The target was alpha-ribazole phosphatase, and the starting design was a 72-residue minibinder. Every structure and every effect on binding described here was predicted by computation, not measured.

Target sequence: MTTIYLVRHGETFDNVRHIMQGQTHGQLNENGIKQAQELGKKLVDIHFDAYISSDLQRSFDTCKWIVGERKASQIVCTQLLRERDWGSFTGRYIPELANLNNPSEWPDDIETLDELKQRANHFLDWIKSEYPDKVILAVGHGIINKAIQSVFYDKPMNEIAVMKNADIRILQLI

Starting binder sequence: SQAAVNKAFKEYQKAFREYRKHEEENEDNPDDPDVKKRKKKLKKKLKRAYKKWMKAMKAAGKGEEYVFDVKF

The two are predicted to dock like this:
């Protein structure tokens, strides 16, 4: 049985600015670093066999601050944990996106819900194959982590509780 | 309803513009006690408007697609 400690990255400057980050690298703010360090203290007695992060900087830096700078070279990066690709919405202020309330009106360059759930399935399959019977720390993002849980629990996305910055969810894969 | 979602989104837009205007006008004097006090009030208003928008989205069955990465 493989156990995943699924984490959402710490607070970023763009979180505070209400900017659609998508697959940009992003930067943790001071509070985001503190959040990650506090989570690391809470997890200090847990042995992790692997540390996994999305390859986006805000996620990698969160993982680094959780596990400690000495262990940063052991972090395995994957694009499977990247945030939803927001296409042409990326980098824009959320309040400026008038069509945001109507997904049928979105540009066609945004990663679909089906594509996102396929990435979530690929991530879970990869973990089961690569880390059988292991305990894994995995740092991702708000929507991809929601999709991973949706696929894992076989529940619609809107039935998955929202993860706050630096929140953790524990998944036990059979 | 869609109408309730649109109304709540407009309130969030207005609260955000009001907050941004305050921050721009006081960029050079952020530590003034009156500036800090108004900033705190505007952030609370913005947070309430955002939460109202999210609640309206959920009630209209639109929460499937969203976690917007915002903080206050």
């Amino acid at each position: 049985m493989t156990t995943i400690y699924l984490v959402r990255h710490g607070e970023t400057f763009d979180n505070v600015r209400h900017i659609m980050q998508g697959q940009t690298h992003g930067q943790l703010n001071e509070n985001g670093i503190k959040q990650a360090q506090e989570l690391g203290k809470k997890l200090v007695d847990i042995h992790f066999d692997a540390y996994i992060s999305s390859d986006l900087q805000r996620s990698f830096d969160t993982c680094k601050w959780i596990v400690g700078e000495r262990k940063a070279s052991q972090i395995v990066c994957t694009q499977l944990l990247r945030e939803r690709d927001w296409g042409s919405f990326t980098g824009r202020y959320i309040p400026e996106l008038a069509n945001l309330n109507n997904p049928s009106e979105w540009p066609d360059d945004i990663e679909t819900l089906d594509e996102l759930k396929q990435r979530a399935n690929h991530f879970l399959d990869w973990i089961k194959s690569e880390y059988p019977d292991k305990v894994i720390l995995a740092v991702g993002h708000g929507i991809i982590n929601k999709a991973i849980q949706s696929v894992f629990y076989d529940k619609p996305m809107n039935e998955i509780a929202v993860m706050k910055n630096a929140d953790i969810r524990i998944l036990q894969l059979i | 309803s869609q109408a309730a979602v649109n109304k709540a989104f407009k309130e969030y837009q207005k609260a955000f513009r009001e907050y941004r205007k305050h921050e721009e006008e006081n960029e050079d004097n952020p530590d003034d006690p009156d500036v800090k006090k108004r900033k705190k009030k505007l952030k609370k208003k913005l947070k309430r408007a955002y939460k109202k928008w999210m609640k309206a989205m959920k009630a209209a069955g639109k929460g499937e697609e969203y976690v917007f990465d915002v903080k206050f």

The binder met the target with two helices and a long C-terminal tail. Its first helix laid Phe9, Tyr12, Gln13 and Phe16 around the target's Pro95, while Leu46 and Trp53 of the second helix reached the target's His18 and Leu100, respectively. The tail ran from the target's Asn101 past Lys146 to His18, setting the binder's Phe68 against the target's Met20 and Trp86 along the way.

## Variant 1: Val67 and Val70

The binder's tail received isoleucine in place of Val67, which lay against the target's Ile143 and Lys146, and arginine in place of Val70, which rested on the target's His18.

The calculation strongly disfavored the pair, and the starting design remained the running best. No reliable pose emerged. A long, charged arginine may have suited the spot beside His18 poorly, but the two changes could not be separated.

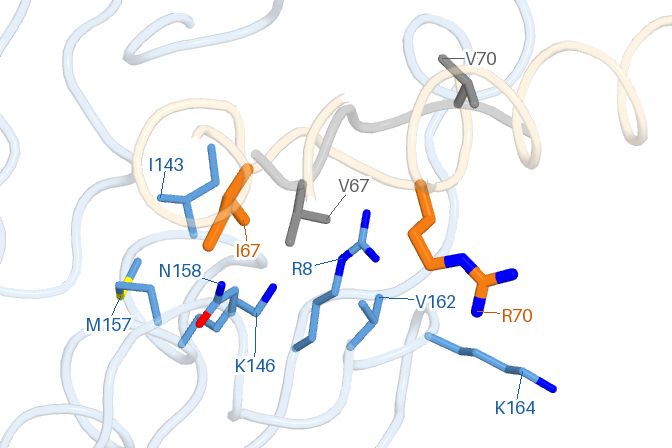
Isoleucine in place of binder Val67 and arginine in place of Val70 near target Arg8, Ile143 and Lys146, with old side chains gray, new ones orange and target residues blue. The close-ups each come from a single predicted structure, whose polar contacts are dashed; a bond that most other predictions lack is treated as absent in the text.

## Variant 2: Tyr66 and Val67

This variant had phenylalanine in place of Tyr66 and tyrosine in place of Val67. Tyr66 had hydrogen-bonded to the backbone of the target's Leu100 and leaned on Trp106; Val67 had touched the target's Ile143 and Lys146.

The modelled interface was essentially unchanged in quality, so neither change was kept. Phe66 lacked the hydrogen-bonding hydroxyl but contacted the target's Leu100, Asn101, Pro103 and Trp106. Tyr67 extended to the target's Met157 and bonded to the Asn158 backbone. Gains and losses may have cancelled.

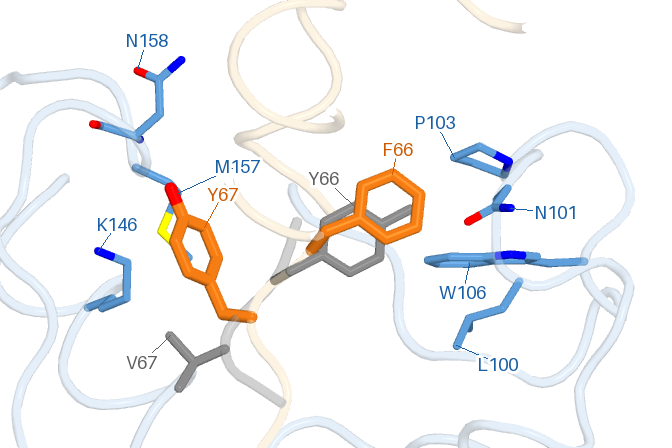
Phenylalanine in place of binder Tyr66 and tyrosine in place of Val67, with target Leu100, Trp106, Lys146 and Asn158.

## Variant 3: Phe9 and Phe16

The first helix took aspartate in place of Phe9 and methionine in place of Phe16. The former ring had covered the target's Pro95, Leu97 and Asn101, the latter its His18, Tyr93 and Pro95.

The result was a predicted loss, and the pair was dropped. The pose was too uncertain to read. Aromatic rings pack well against proline, so removing both plausibly weakened the hold on the target's Pro95.

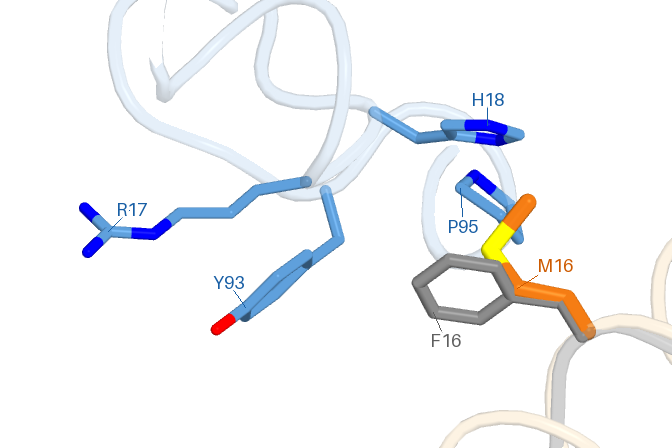
Methionine in place of binder Phe16, laid onto the earlier design's pose, with target His18, Tyr93 and Pro95.

## Variant 4: Met57

The second helix carried leucine in place of Met57, which only grazed the target's Asn101.

The calculation was indifferent, and methionine stayed. Leucine was just as peripheral, although the binder's Tyr66 picked up contacts with the target's Leu100 and Asn101. Exchanging similar hydrophobic residues at the rim apparently mattered little.

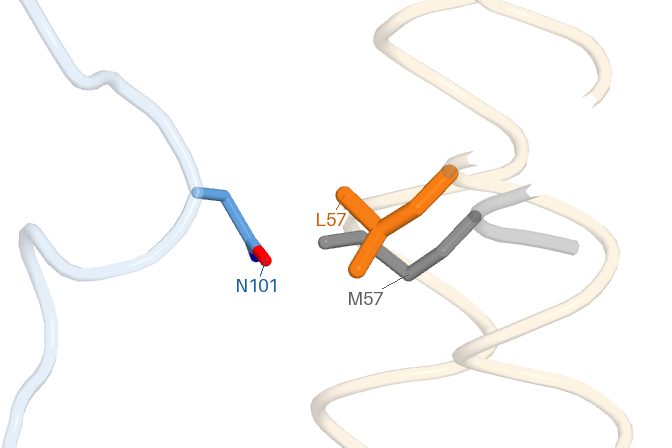
Leucine in place of binder Met57, beside target Asn101.

## Variant 5: Gln13

Here the change was aspartate in place of Gln13, a first-helix residue that lay on the target's Pro95 and hydrogen-bonded to its backbone.

The modelled interface deteriorated, so glutamine was retained. No dependable pose was obtained, but chemistry suggested a reason: glutamine can donate a hydrogen bond to a proline's carbonyl, whereas the shorter, negatively charged aspartate cannot.

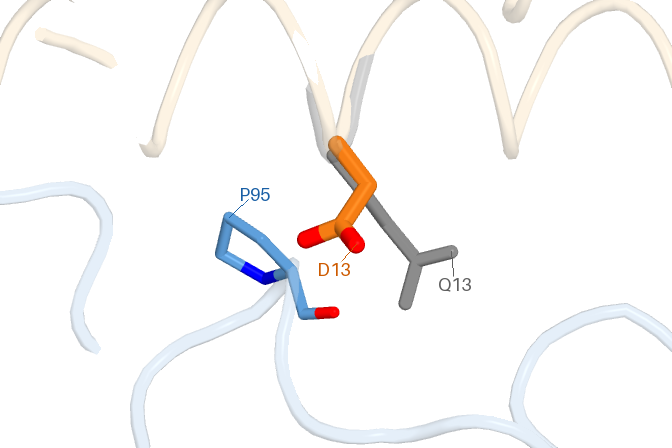
Aspartate in place of binder Gln13, laid onto the earlier design's pose, beside target Pro95.

## Variant 6: Tyr66 and Lys71

The tail received methionine in place of Tyr66 and glutamate in place of Lys71. Tyr66 had engaged the target's Leu100 and Trp106. Lys71 had lain along the target's Glu11, Asn15 and Val16, its backbone bonding to Asn15 and His18.

This pair was favored by the calculation and became the running best. Met66 nestled against the target's Leu100 and Trp106. Glu71 kept the backbone bonds and formed a salt bridge with the target's Arg8, despite the like charge of Glu11 nearby. Either flexible packing or the new charge pair could have been responsible.

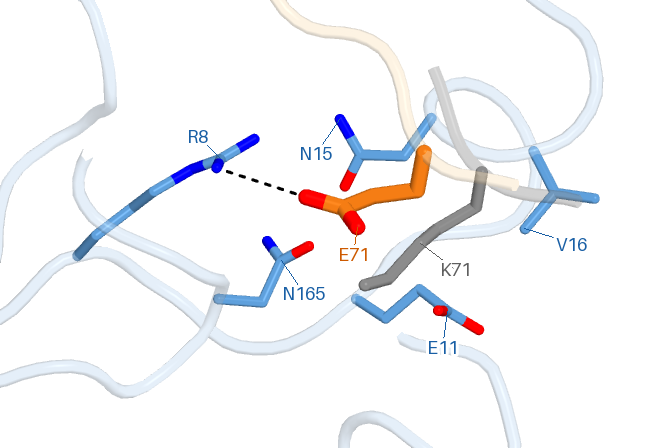
Glutamate in place of binder Lys71, with target Arg8, Glu11, Asn15 and Asn165.

## Variant 7: Gly63

The change was aspartate in place of Gly63, a tail residue in marginal contact with the target's Asn158.

A predicted gain followed, and aspartate was carried forward. It lay against Asn158 and hydrogen-bonded to it. A short polar side chain probably helped by reaching an amide that glycine, with no side chain, had left unused.

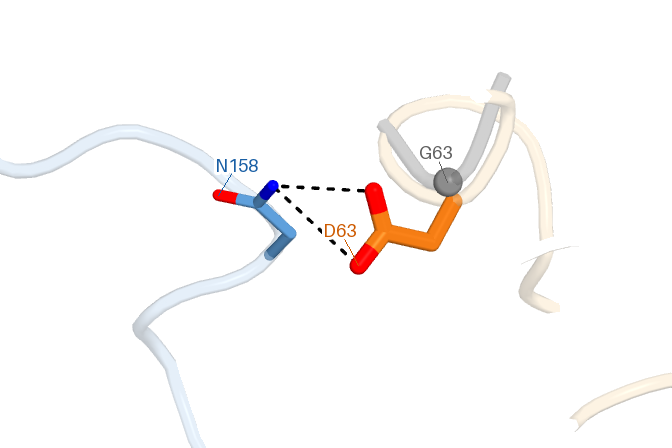
Aspartate in place of binder Gly63, beside target Asn158.

## Variant 8: Met54 and Val67

This variant combined lysine in place of Met54, a second-helix residue without persistent target contact, with aspartate in place of Val67, which sat against the target's Ile143 and Lys146.

The modelled interface improved, and both changes joined the running best. Asp67 formed a salt bridge with Lys146, while Lys54 merely brushed the target's Val162. Answering the target's lysine with an acid was the more obvious explanation, though neither change was tested alone.

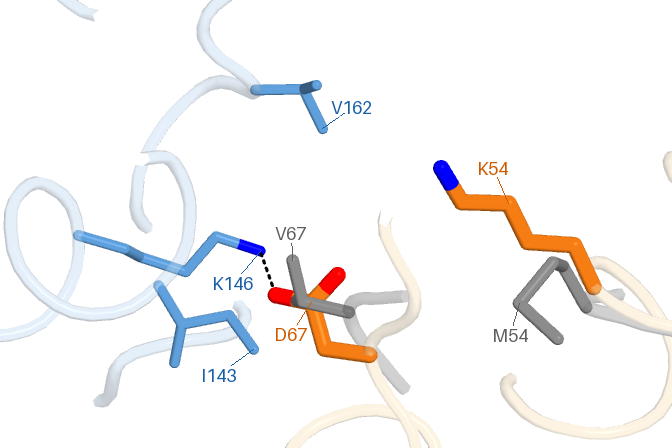
Aspartate in place of binder Val67 and lysine in place of Met54, with target Ile143, Lys146 and Val162.

## Variant 9: Lys62

Near the start of the tail came leucine in place of Lys62, which had hydrogen-bonded to the backbone of the target's Asn101.

The calculation favored leucine, making this the running best. Leu62 settled on the target's Pro103, and the binder's Gln2 now bonded to the Asn101 backbone. The binder's Glu64 also gained a bond to the target's Asn158 backbone. Covering a nonpolar proline ring seemed more useful than an exposed lysine's hydrogen bond.

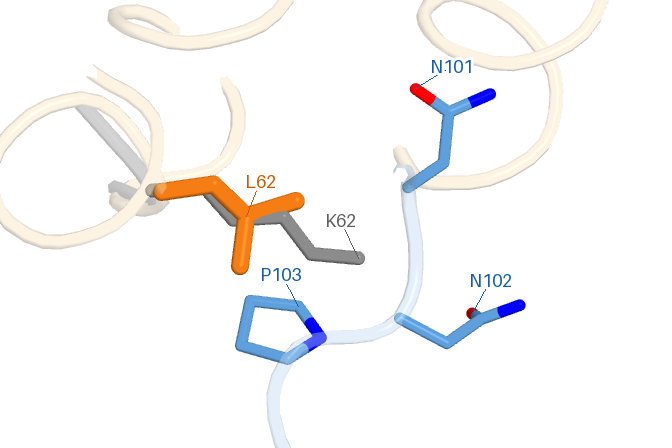
Leucine in place of binder Lys62, with target Asn101, Asn102 and Pro103.

## Variant 10: Arg20 and Glu64

The changes were glutamine in place of Arg20 and tryptophan in place of Glu64. In the first helix, Arg20 had lain on the target's Tyr93 and paired with Glu96. In the tail, Glu64 had touched the target's Leu113 and bonded to the backbone of Met157 and Asn158.

A large predicted loss ruled the pair out. Gln20 scarcely reached its former partners, and Trp64 kept the packing without the hydrogen bonds. Losing polar anchors at both sites was the likely cost, in unknown proportions.

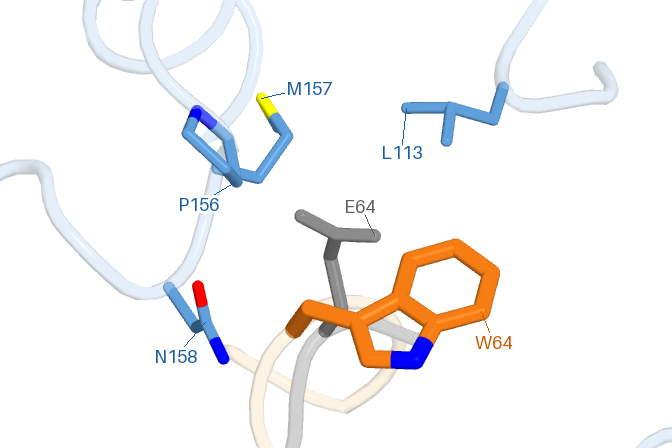
Tryptophan in place of binder Glu64, with target Leu113, Met157 and Asn158.

## Variant 11: Phe16 and Asp63

The binder took arginine in place of Phe16, which contacted the target's His18, Tyr93 and Pro95, and glutamine in place of Asp63, by then only skimming the target's Asn158.

The variant was heavily disfavored by the calculation and set aside. Its placement was unreliable. As in variant 3, the loss of the ring at position 16 was a suspect, but both times another change accompanied it.

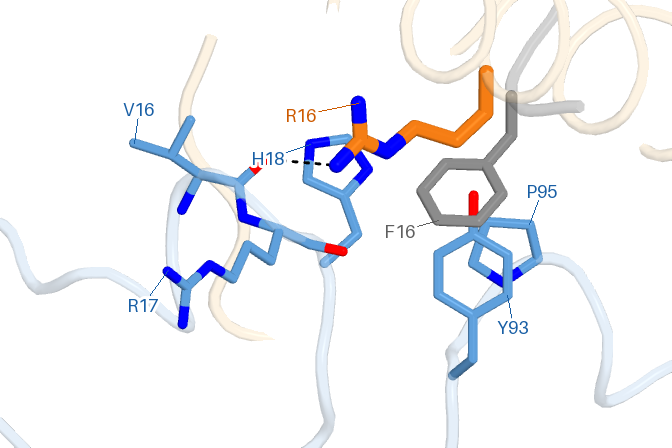
Arginine in place of binder Phe16, with target Arg17, His18, Tyr93 and Pro95.

## Variant 12: Trp53 and Glu65

This variant had tyrosine in place of Trp53 and methionine in place of Glu65. Trp53 had touched the target's Ile94 and Leu100 and bonded to Asn101. Glu65 had made a salt bridge with the target's Arg84 while lying along Pro103, Trp106 and Leu113.

The modelled interface deteriorated, leaving the running best unchanged. The smaller Tyr53 still bonded to Asn101 but fell short of Ile94 and Leu100. Met65 preserved the packing and a backbone bond to Arg84, without the salt bridge. Either loss could have explained the result.

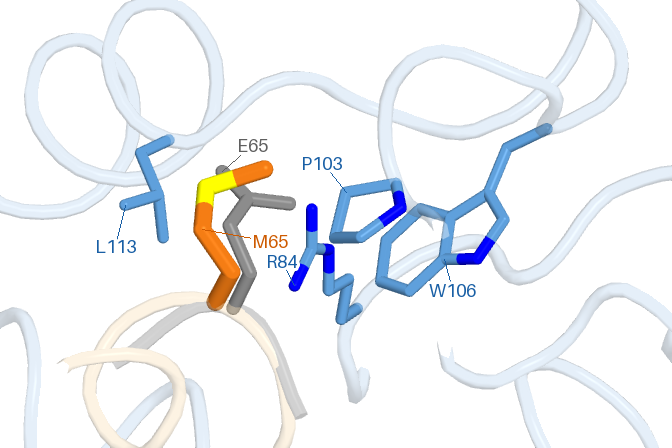
Methionine in place of binder Glu65, with target Arg84, Pro103, Trp106 and Leu113.

## Variant 13: Phe72

The binder ended with arginine in place of Phe72, whose ring had rested on the target's His18.

The predicted loss was large, and phenylalanine stayed. Arg72 left His18 and hardly met the target, just grazing Val162. Far away, the binder's Gln2 and Asn6 lost bonds to the target's Asn101, suggesting that the terminal ring helped seat the whole binder.

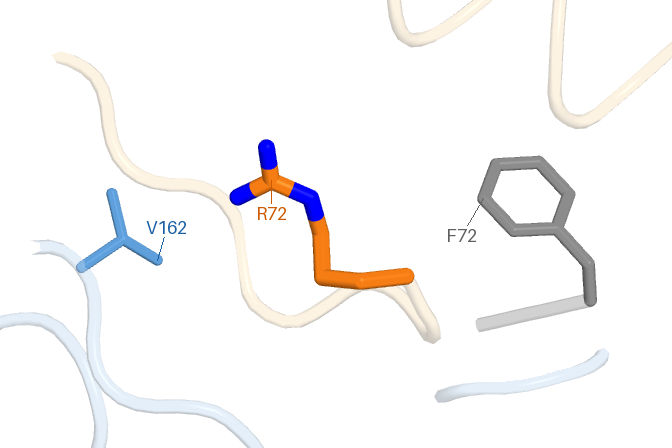
Arginine in place of binder Phe72 near target Val162, with the old binder laid onto the new pose.

## Variant 14: Leu46

The second helix carried alanine in place of Leu46, another neighbor of the target's His18.

The calculation strongly disfavored it, and it was discarded. Alanine made no lasting target contact, and the binder's Trp53 slipped off the target's Ile94. A methyl group was probably too small to fill the space beside His18.

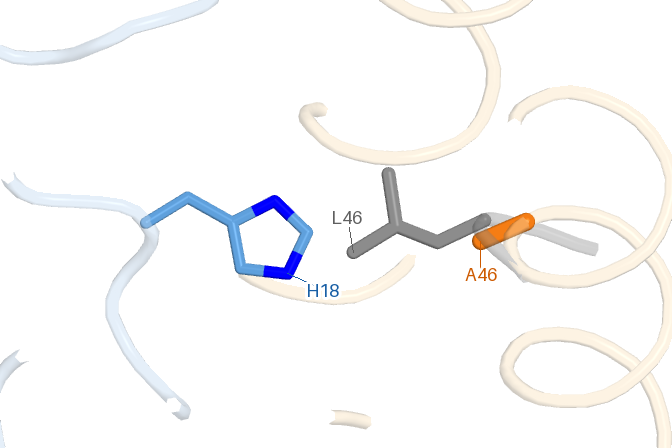
Alanine in place of binder Leu46, beside target His18.

## Variant 15: Phe72

The terminal position received threonine in place of Phe72, again replacing a ring that lay on the target's His18.

The modelled interface deteriorated sharply, so the running best stood. Thr72 found no stable partner, the binder shifted, and its Phe16 also left His18. With a long charged residue and a small polar one both disfavored, the likely common cause was the missing ring.

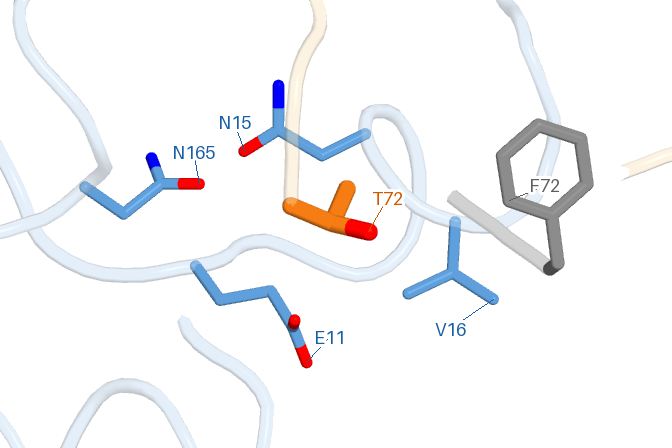
Threonine in place of binder Phe72, with target Glu11, Asn15, Val16 and Asn165 and the old binder laid onto the new pose.

## Variant 16: Met66

The tail took phenylalanine in place of Met66, which by then lay among the target's Asn101, Pro103 and Trp106.

This brought a steep predicted loss, and methionine was kept. Phe66 left that patch and made only glancing contact with the target's Lys146. Because phenylalanine had occupied the patch in variant 2, the ring itself was not excluded; the remodelled tail, with Leu62 now on the target's Pro103, may have accommodated it less well.

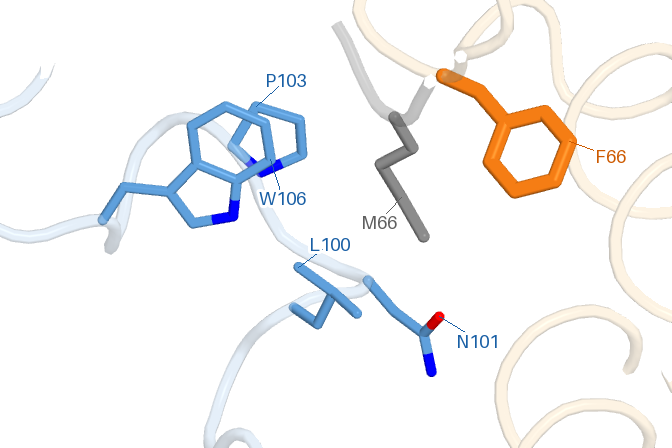
Phenylalanine in place of binder Met66, with target Leu100, Asn101, Pro103 and Trp106.

## Variant 17: Phe9

The first helix had tryptophan in place of Phe9, then in contact with the target's Pro95, Leu100 and Asn101.

Tryptophan was strongly disfavored by the calculation and was not adopted. It touched the same residues, while in the tail Glu64 lost its bond to the target's Asn158 and Asp67 left the target's Ile143. The local contacts did not explain so large a drop.

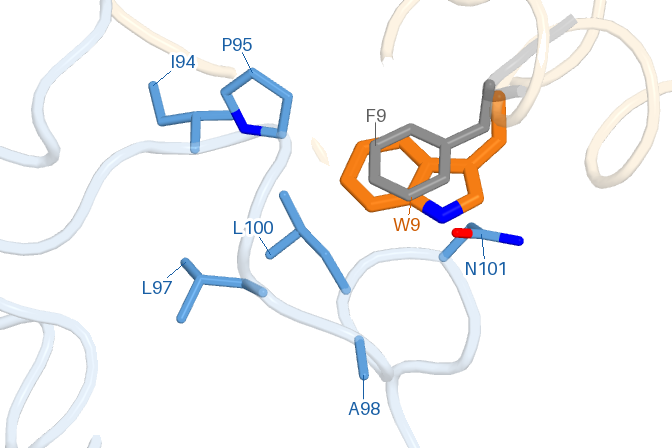
Tryptophan in place of binder Phe9, with target Pro95, Leu97, Leu100 and Asn101.

## Variant 18: Tyr12

The change was asparagine in place of Tyr12, a first-helix residue that spanned the target's His18 and Pro95 and hydrogen-bonded to the histidine.

A large predicted loss resulted, and tyrosine remained. No trustworthy pose was found. Asparagine can hydrogen-bond, but presumably lacked the reach and flat surface to bridge both target residues.

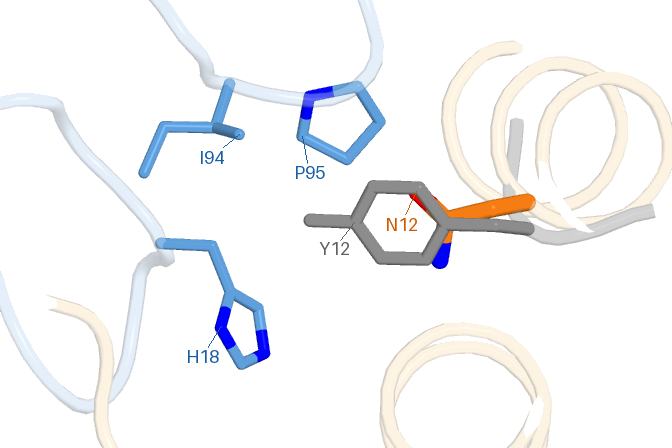
Asparagine in place of binder Tyr12, with target His18, Ile94 and Pro95.

## The final design

The overall best was variant 9, which carried Lys54, Leu62, Asp63, Met66, Asp67 and Glu71. The calculation favored it by a wide margin over the start and placed its interface with confidence.

Final binder sequence: SQAAVNKAFKEYQKAFREYRKHEEENEDNPDDPDVKKRKKKLKKKLKRAYKKWKKAMKAAGLDEEMDFDVEF

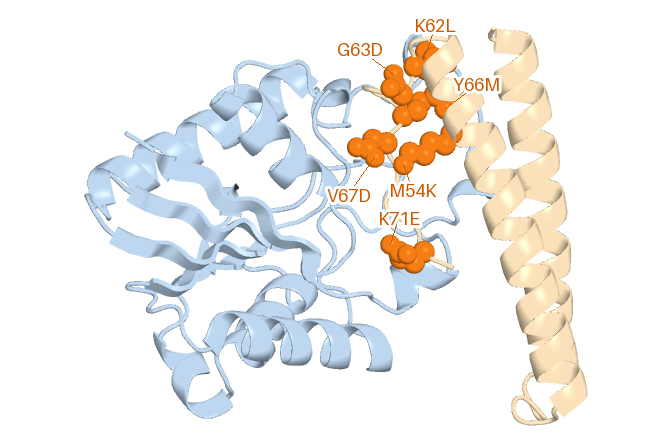
The whole final complex, with the target pale blue, the binder pale orange and side chains that differ from the start as orange spheres.

## What the target wanted

The predictions favored large, well-fitted side chains around the target's His18 and Pro95. The clearest cases were the binder's Tyr12, Leu46 and Phe72, where smaller or charged replacements were costly, and Phe9, where even a larger aromatic was disfavored. Binder position 13 preferred glutamine, a hydrogen-bond donor, to aspartate. Keeping Phe16 and Trp53 was supported only by paired changes, and Phe68 was never varied.

Along the tail, the predictions favored aliphatic side chains near the target's Pro103 and Trp106, namely leucine at binder position 62 and methionine at 66, and a short polar residue at 63 beside the target's Asn158. The best design also set acids against the target's basic residues: Glu65 with Arg84, Asp67 with Lys146 and Asp69 with Arg8. Glu71 first paired with the target's Arg8 too, though that bridge did not persist. None of these charge pairs was tested in isolation.

The things to avoid, by these predictions, were stripping the packing from the target's His18, putting an aromatic ring at position 66 of the remodelled tail, and, less certainly, trading the binder's Arg20, Glu64 or Glu65 for residues unable to keep their salt bridges or hydrogen bonds.